# Editing a minibinder against a thioredoxin family protein

The target, a thioredoxin family protein from the TACK group: MRGALEVVLFSKRGCHLCEPVEAEIRSTAIIGTGLTVVDIDEDSVLHDKYWLRIPVVRVEGEDVFEAKMMDQEGEWKNRLAHILGW

The starting binder, 67 residues long: SLSKKIKRLGKKLMKKMKKMMKKNGGKKLTKKQAKKALDQLDKEQGVSDSDEQHLANLIRPFVVADQ

The two are predicted to dock like this:
Amino acid sequence: MRGALEVVLFSKRGCHLCEPVEAEIRSTAIIGTGLTVVDIDEDSVLHDKYWLRIPVVRVEGEDVFEAKMMDQEGEWKNRLAHILGW
Amino acid sequence: SLSKKIKRLGKKLMKKMKKMMKKNGGKKLTKKQAKKALDQLDKEQGVSDSDEQHLANLIRPFVVADQ
């Protein structure tokens, strides 16, 4: 039995790329996965760090997925599943 | 989906980024420089939040990574 994963999705309103990433996390999450969605527009430090990079997925405190990984012809779902240990 | 307008604006913005890099001694731009350019384009053209995010993603390679 895996221990609980803490997953953070850095997002913002209007981020069309963020929507399918959130959906993928929610649809593939196993019991015990904690997903927190953070709107970077609510914190200027987070906005400065992430506005060029969202969607960013952080797992257990490490940023492991970001927007540039979605440039690949639909392979990002498999990459995300691998990163999350599914 | 992207309109033809936003694709054209994206190409214009990328050309502007390249020119700004040349003025910057060939170095990538700061986030502040890039945000100013994007904000100016938004003011002139009225870009939606989703289109603005698309443009931000396009200019990312021209901007210094966090140090």

The site centers on the target's W51 and L52, with D48, I54, K68 and the C15–H16 stretch around them. The binder meets it with its second and third helices and the loop that follows. Every structure and outcome here is a computed prediction, with no lab measurement behind it. All edits are to the binder, and each mutant is compared with the current lead, initially the starting design.

## A to G at position 56, V to T at position 63

Binder A56, in helix 3, rests on target W51, and V63, in the final loop, on target L52.

Q: Is the predicted effect on affinity positive, negative or null?

A: Negative, and the model cannot place the mutant confidently. Both edits reduce nonpolar character, and glycine may also loosen the helix.

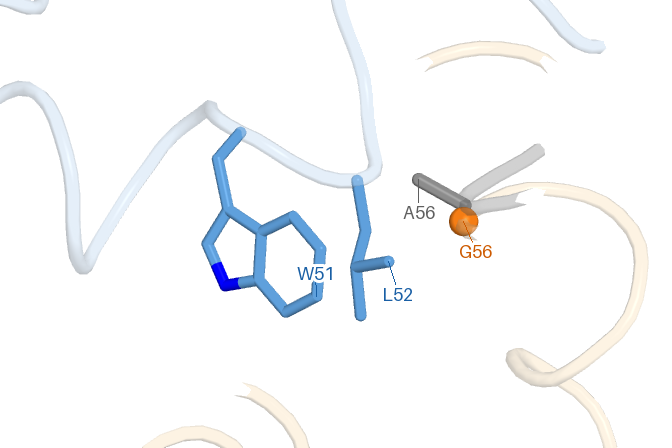
A to G at position 56 beside target W51 and L52, with the old side chain gray, the new one orange and target residues blue. Dashes in these pictures mark polar contacts in a single prediction; the text counts only contacts that most of the models share.

## D to N at position 49, Q to S at 53, H to D at 54

In helix 3, D49 grazes target K12, R13 and G14, and H54 has no steady partner. Q53 lies against target C15 and I54 and hydrogen-bonds to the W51 backbone.

Q: What is the modelled consequence for binding?

A: Greatly enhanced binding is predicted, making this the current lead. N49 hydrogen-bonds through backbone to target K12, S53 touches C15, and D54 hydrogen-bonds to H16. Binder E52 gains a salt bridge to target K12 and a hydrogen bond to H47, though it nears the like-charged D41. The helix may be seated better, but no single edit can take the credit.

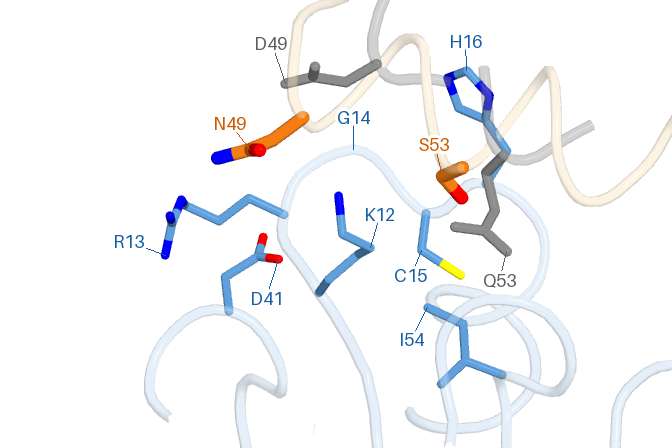
Q to S at position 53 and D to N at 49, near target K12 through H16.

## E to V at position 52, R to L at 60

Besides those polar contacts, binder E52 leans on target H47 and W51. R60, also in helix 3, hydrogen-bonds to the target's L52 backbone.

Q: What are these edits predicted to do to the interaction?

A: They loosen it sharply, leaving no reliable arrangement. Neither new side chain can hydrogen-bond, a plausible cause.

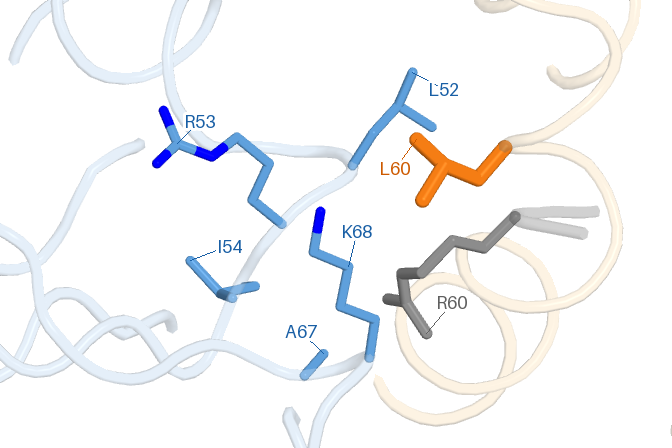
R to L at position 60, near target L52, R53 and K68.

## S to Y at position 50, I to V at 59, R to M at 60

Along helix 3, S50 touches target G14, I59 covers W51 and L52, and R60 bonds to the L52 backbone.

Q: Which direction does predicted binding move?

A: Steeply downward, with no dependable complex. Tyrosine may crowd G14, valine offers less surface, and methionine lacks arginine's hydrogen-bond donors.

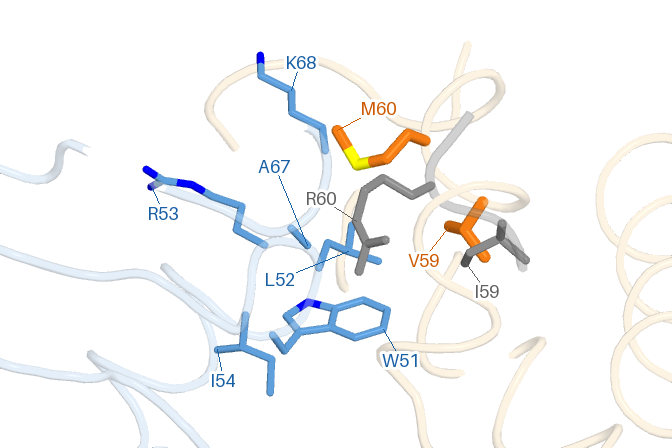
R to M at position 60 and I to V at 59, near target W51 and L52.

## K to V at position 35, V to Y at 63

Binder K35, in helix 2, lies against target W51, while V63 meets target L52.

Q: Is this mutant predicted to bind less well than the current lead?

A: Yes, much weaker binding is predicted, and the placement becomes uncertain. Valine may not reach the ring as lysine's long chain does, and tyrosine may fit poorly beside L52.

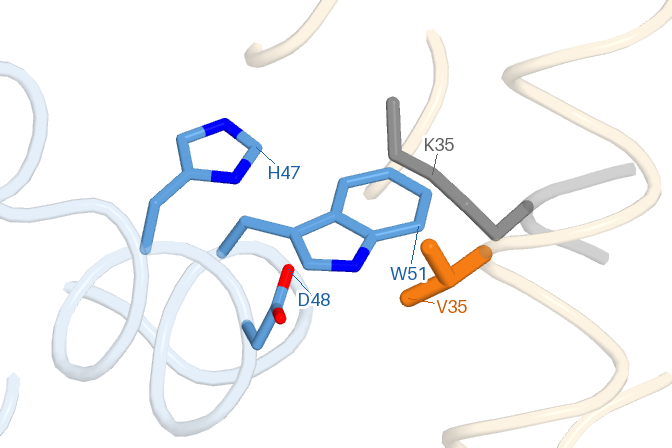
K to V at position 35, near target H47, D48 and W51.

## V to H at position 63, D to V at 66

In the final loop, V63 contacts target L52 and D66 forms a salt bridge with target R53.

Q: Would switching to this mutant improve our hit?

A: No, a large setback is predicted, without a trustworthy structure. The mutant puts a polar ring by a leucine and gives up a charge pair, and either could matter.

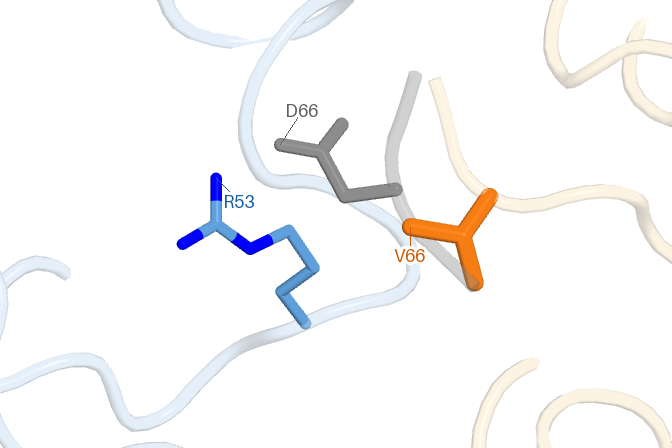
D to V at position 66, beside target R53.

## K to Y at position 35, L to G at 38

Both old residues press on target W51 from helix 2.

Q: Is the computed effect on affinity positive, negative or null?

A: Strongly negative, and no clear binding mode emerges. Glycine removes leucine's packing and may destabilize the helix, which tyrosine seemingly cannot offset.

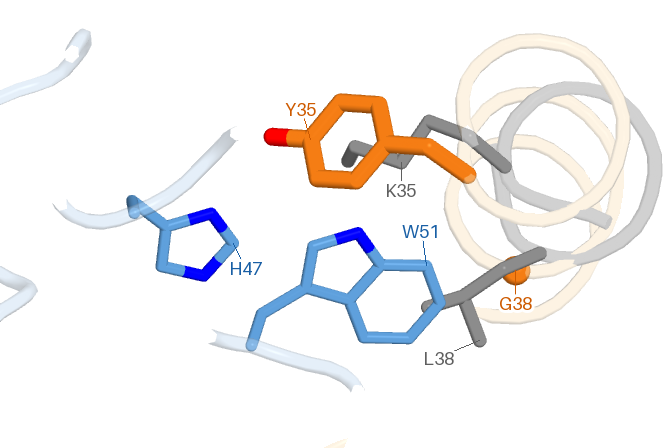
K to Y at position 35 and L to G at 38, near target H47 and W51.

## E to D at position 52, R to I at 60

Binder E52 reaches target K12, H47 and W51, and R60 bonds to the target's L52 backbone.

Q: How would you summarize the predicted binding?

A: Greatly reduced, with the binder's position unresolved. Aspartate keeps the charge but has less reach. This mutant also has a nonpolar side chain at 60, a recurring suspect that is never tested alone.

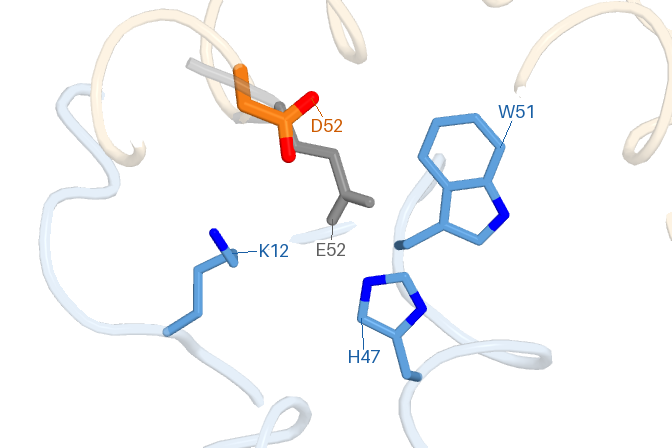
E to D at position 52, near target K12, H47 and W51.

## S to Y at position 53, D to Q at 54

Binder S53 touches target C15, and D54 hydrogen-bonds to target H16.

Q: What happens to the modelled interaction?

A: It loosens greatly. Y53 spreads across target K12, G14, C15, H16 and I54, but Q54 finds no lasting partner. Binder N49 meets target D41, while S50 leaves G14 and N57 leaves L17. The ring may wedge the helix out of place.

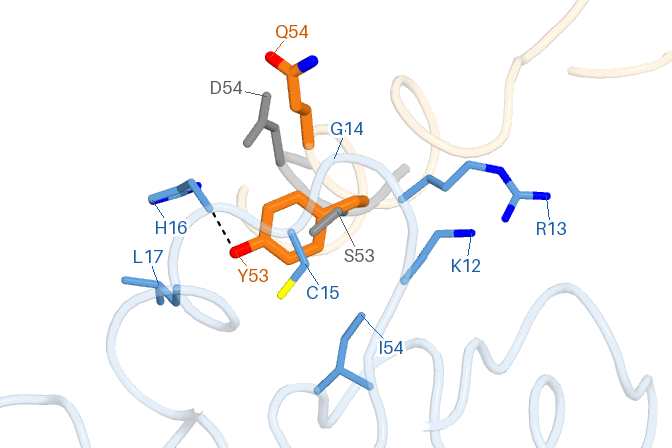
S to Y at position 53 and D to Q at 54, near target K12 through L17.

## A to I at position 65, D to Y at 66

Loop residue A65 has no steady target contact, and D66 pairs with target R53.

Q: Which way is binding expected to move?

A: Upward, and both edits enter the current lead. I65 nestles against target L52 and R53, while Y66 lies on R53 and E66 and hydrogen-bonds to the latter. The added packing probably outweighs the lost salt bridge.

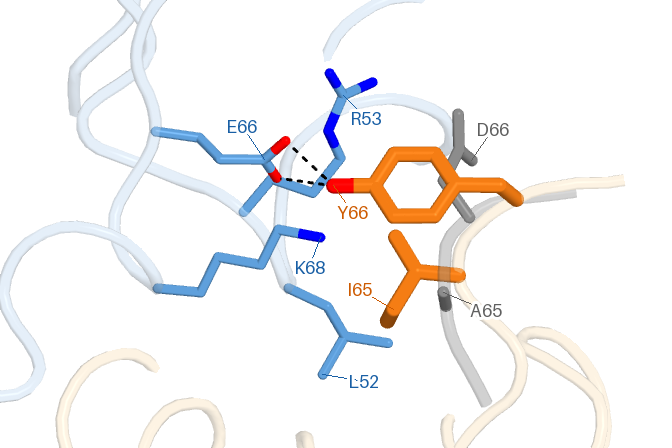
D to Y at position 66 and A to I at 65, near target L52, R53 and E66.

## K to S at position 31, A to V at 56

K31, in helix 2, hydrogen-bonds to the target's D48 backbone and touches L52. A56 sits on target W51 and L52.

Q: Is this mutant expected to bind less well than the current lead?

A: Yes, weaker binding is predicted. V56 keeps alanine's partners, but S31 trades lysine's for a hydrogen bond to W51, perhaps for lack of reach. Binder E52 also parts from target K12 and W51.

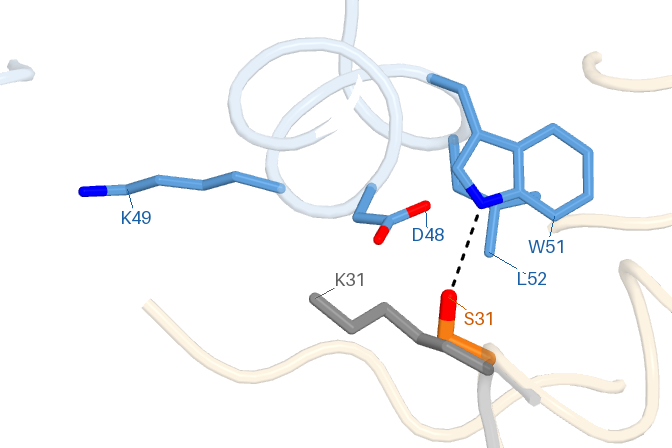
K to S at position 31, near target D48, W51 and L52.

## L to F at position 38, A to I at 56, Y to N at 66

Binder L38 touches target W51, A56 touches W51 and L52, and Y66 engages R53 and E66.

Q: Would this mutant make a better hit?

A: No, the prediction is a major setback. F38 and I56 keep the same partners, but N66 loses hold of the target. Binder S50 leaves target G14, and E52 loses its bond to H47. The missing ring or crowding around W51 could be responsible.

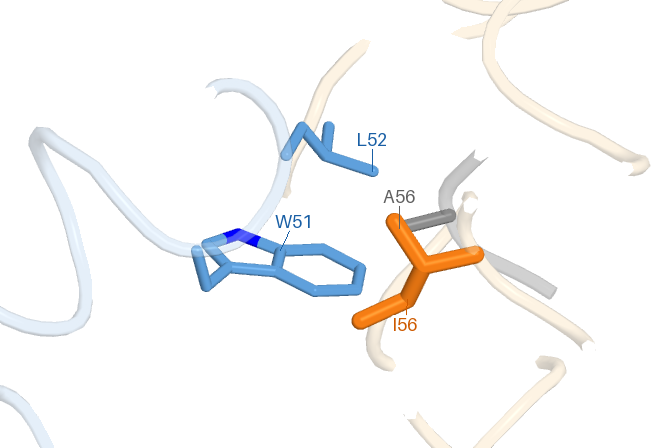
A to I at position 56, beside target W51 and L52.

## E to Q at position 52, S to G at 53, Y to W at 66

Binder E52 contacts target K12, H47 and W51, S53 meets C15, and Y66 holds R53 and E66.

Q: Is the predicted change in affinity positive, negative or null?

A: Strongly negative, with no convincing placement. Glycine may weaken helix 3, tryptophan lacks tyrosine's hydroxyl, and glutamine drops a charge, but their effects cannot be separated.

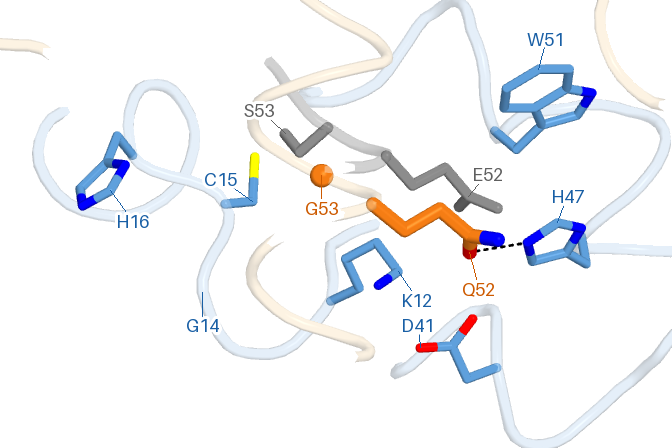
E to Q at position 52 and S to G at 53, near target K12, C15, H47 and W51.

## V to L at position 47, A to V at 56

V47, in the loop before helix 3, has no steady target contact. A56 rests on target W51 and L52.

Q: What is the computed consequence for binding?

A: Enhanced binding is predicted, so this becomes the current lead. L47 makes no steady contact either, V56 keeps the same partners, and binder N49 and E52 let go of target K12. The contacts do not explain the gain. Valine may fit more snugly, but it also appeared in a mutant predicted to be weaker, so its contribution is uncertain.

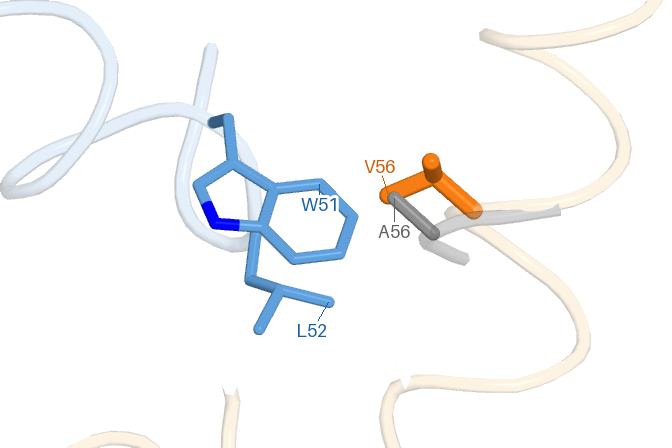
A to V at position 56, beside target W51 and L52.

## K to A at position 43, S to N at 53

K43, in helix 2, has no steady target partner, and S53 now only brushes target G14, C15 and H16.

Q: What do these edits do to the predicted interaction?

A: They loosen it. A43 stays clear, while N53 touches target K12, G14 and C15 and hydrogen-bonds to the R13 and G14 backbone. Binder S50 loses G14, suggesting again that bulk at 53 displaces its neighbors.

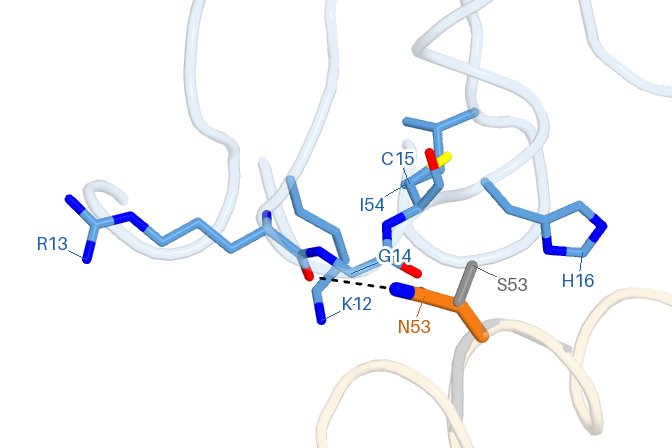
S to N at position 53, near target K12 through H16.

## D to S at position 54, R to Q at 60

Binder D54 hydrogen-bonds to target H16, and R60 to the target's L52 backbone.

Q: In which direction does modelled binding go?

A: Far downward. Q60 preserves the backbone bond, but S54 only skims H16. Binder S53 bonds to target G14's backbone and I59 meets L52, while S50 leaves G14. Losing the H16 bond is a likely cause, though arginine may offer something glutamine cannot.

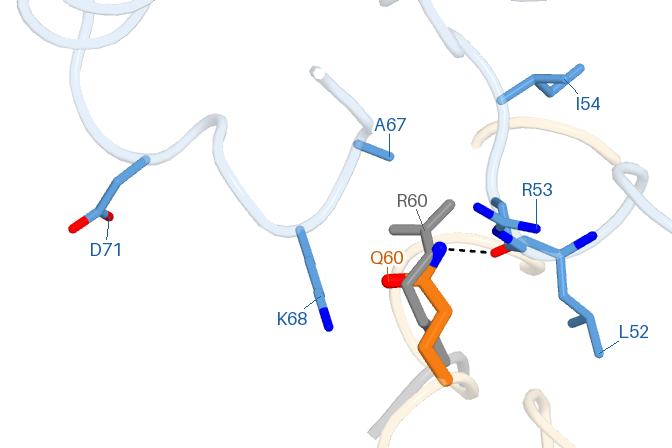
R to Q at position 60, near target L52, R53 and K68.

## Q to E at position 40, E to Q at 52

In the current lead, neither Q40 in helix 2 nor E52 has a steady target contact.

Q: Would one expect this mutant to bind less well?

A: No, comparable binding is expected, and the current lead stays. Neither new residue engages the target, so the charge at 52 appears dispensable in this background.

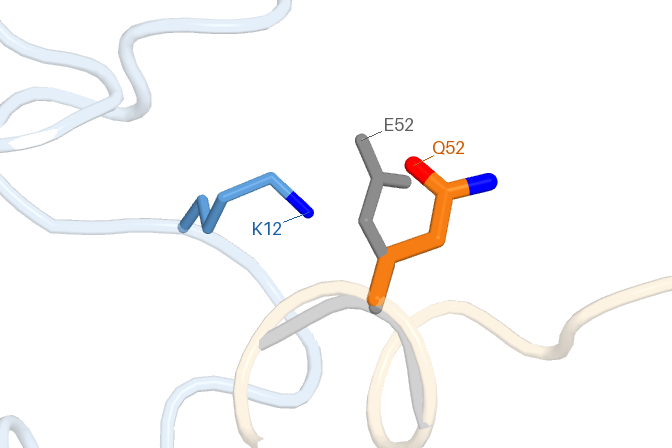
E to Q at position 52, near target K12.

## K to R at position 7, K to R at 11, K to S at 31

Binder K7 and K11, in helix 1, make no steady target contact. K31 forms a salt bridge and a backbone hydrogen bond with target D48 and touches L52.

Q: Would adopting this mutant improve our hit?

A: No, a setback is predicted. The arginines stay off the target, S31 again bonds to W51, and binder S50 swaps target G14 for a hydrogen bond to H16. Both mutants with serine at 31 fare worse, pointing to lysine's grip on D48.

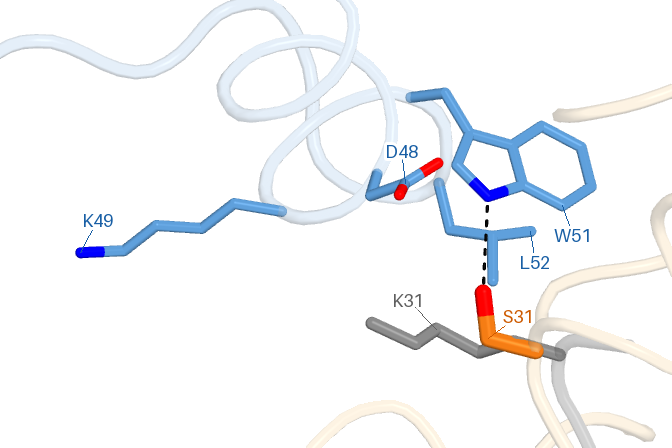
K to S at position 31, near target D48, W51 and L52.

## What this target wants

The best design carries L47, N49, S53, D54, V56, I65 and Y66. It has a confidently modelled interface and is predicted to bind far better than the start.

Its sequence: SLSKKIKRLGKKLMKKMKKMMKKNGGKKLTKKQAKKALDQLDKEQGLSNSDESDLVNLIRPFVVIYQ

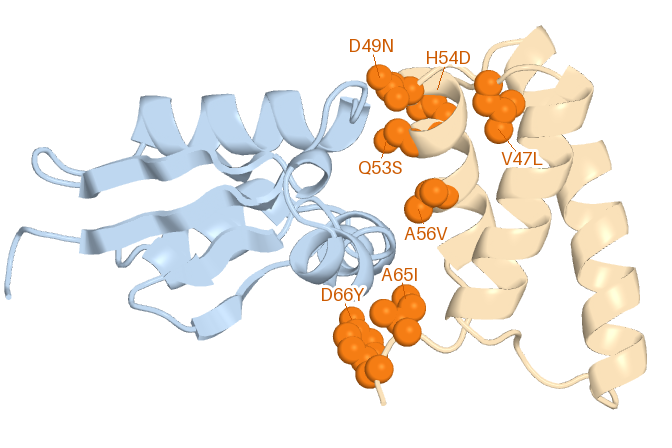
The final complex, with the target pale blue, the binder pale orange and side chains that differ from the start as orange spheres.

Since every mutant combines edits, preferences at single positions are inferences. The predictions favor nonpolar cover for target W51 and L52, supplied by binder V56, V63, I65 and the long chain of K35. They also favor tyrosine at 66, against target R53 and E66.

Around that patch, the favored polar anchors are lysine at 31 for target D48, aspartate at 54 for H16, and arginine at 60 for the L52 backbone. Binder S50 and N57 rest on target G14 and L17, and a small serine seems to suit 53.

The predictions argue against glycine in the contacting helices, bulk at 50 or 53, nonpolar side chains at 60, and polar or aromatic replacements for V63. At this site, extra contacts seem to be a poor trade when they unseat existing ones.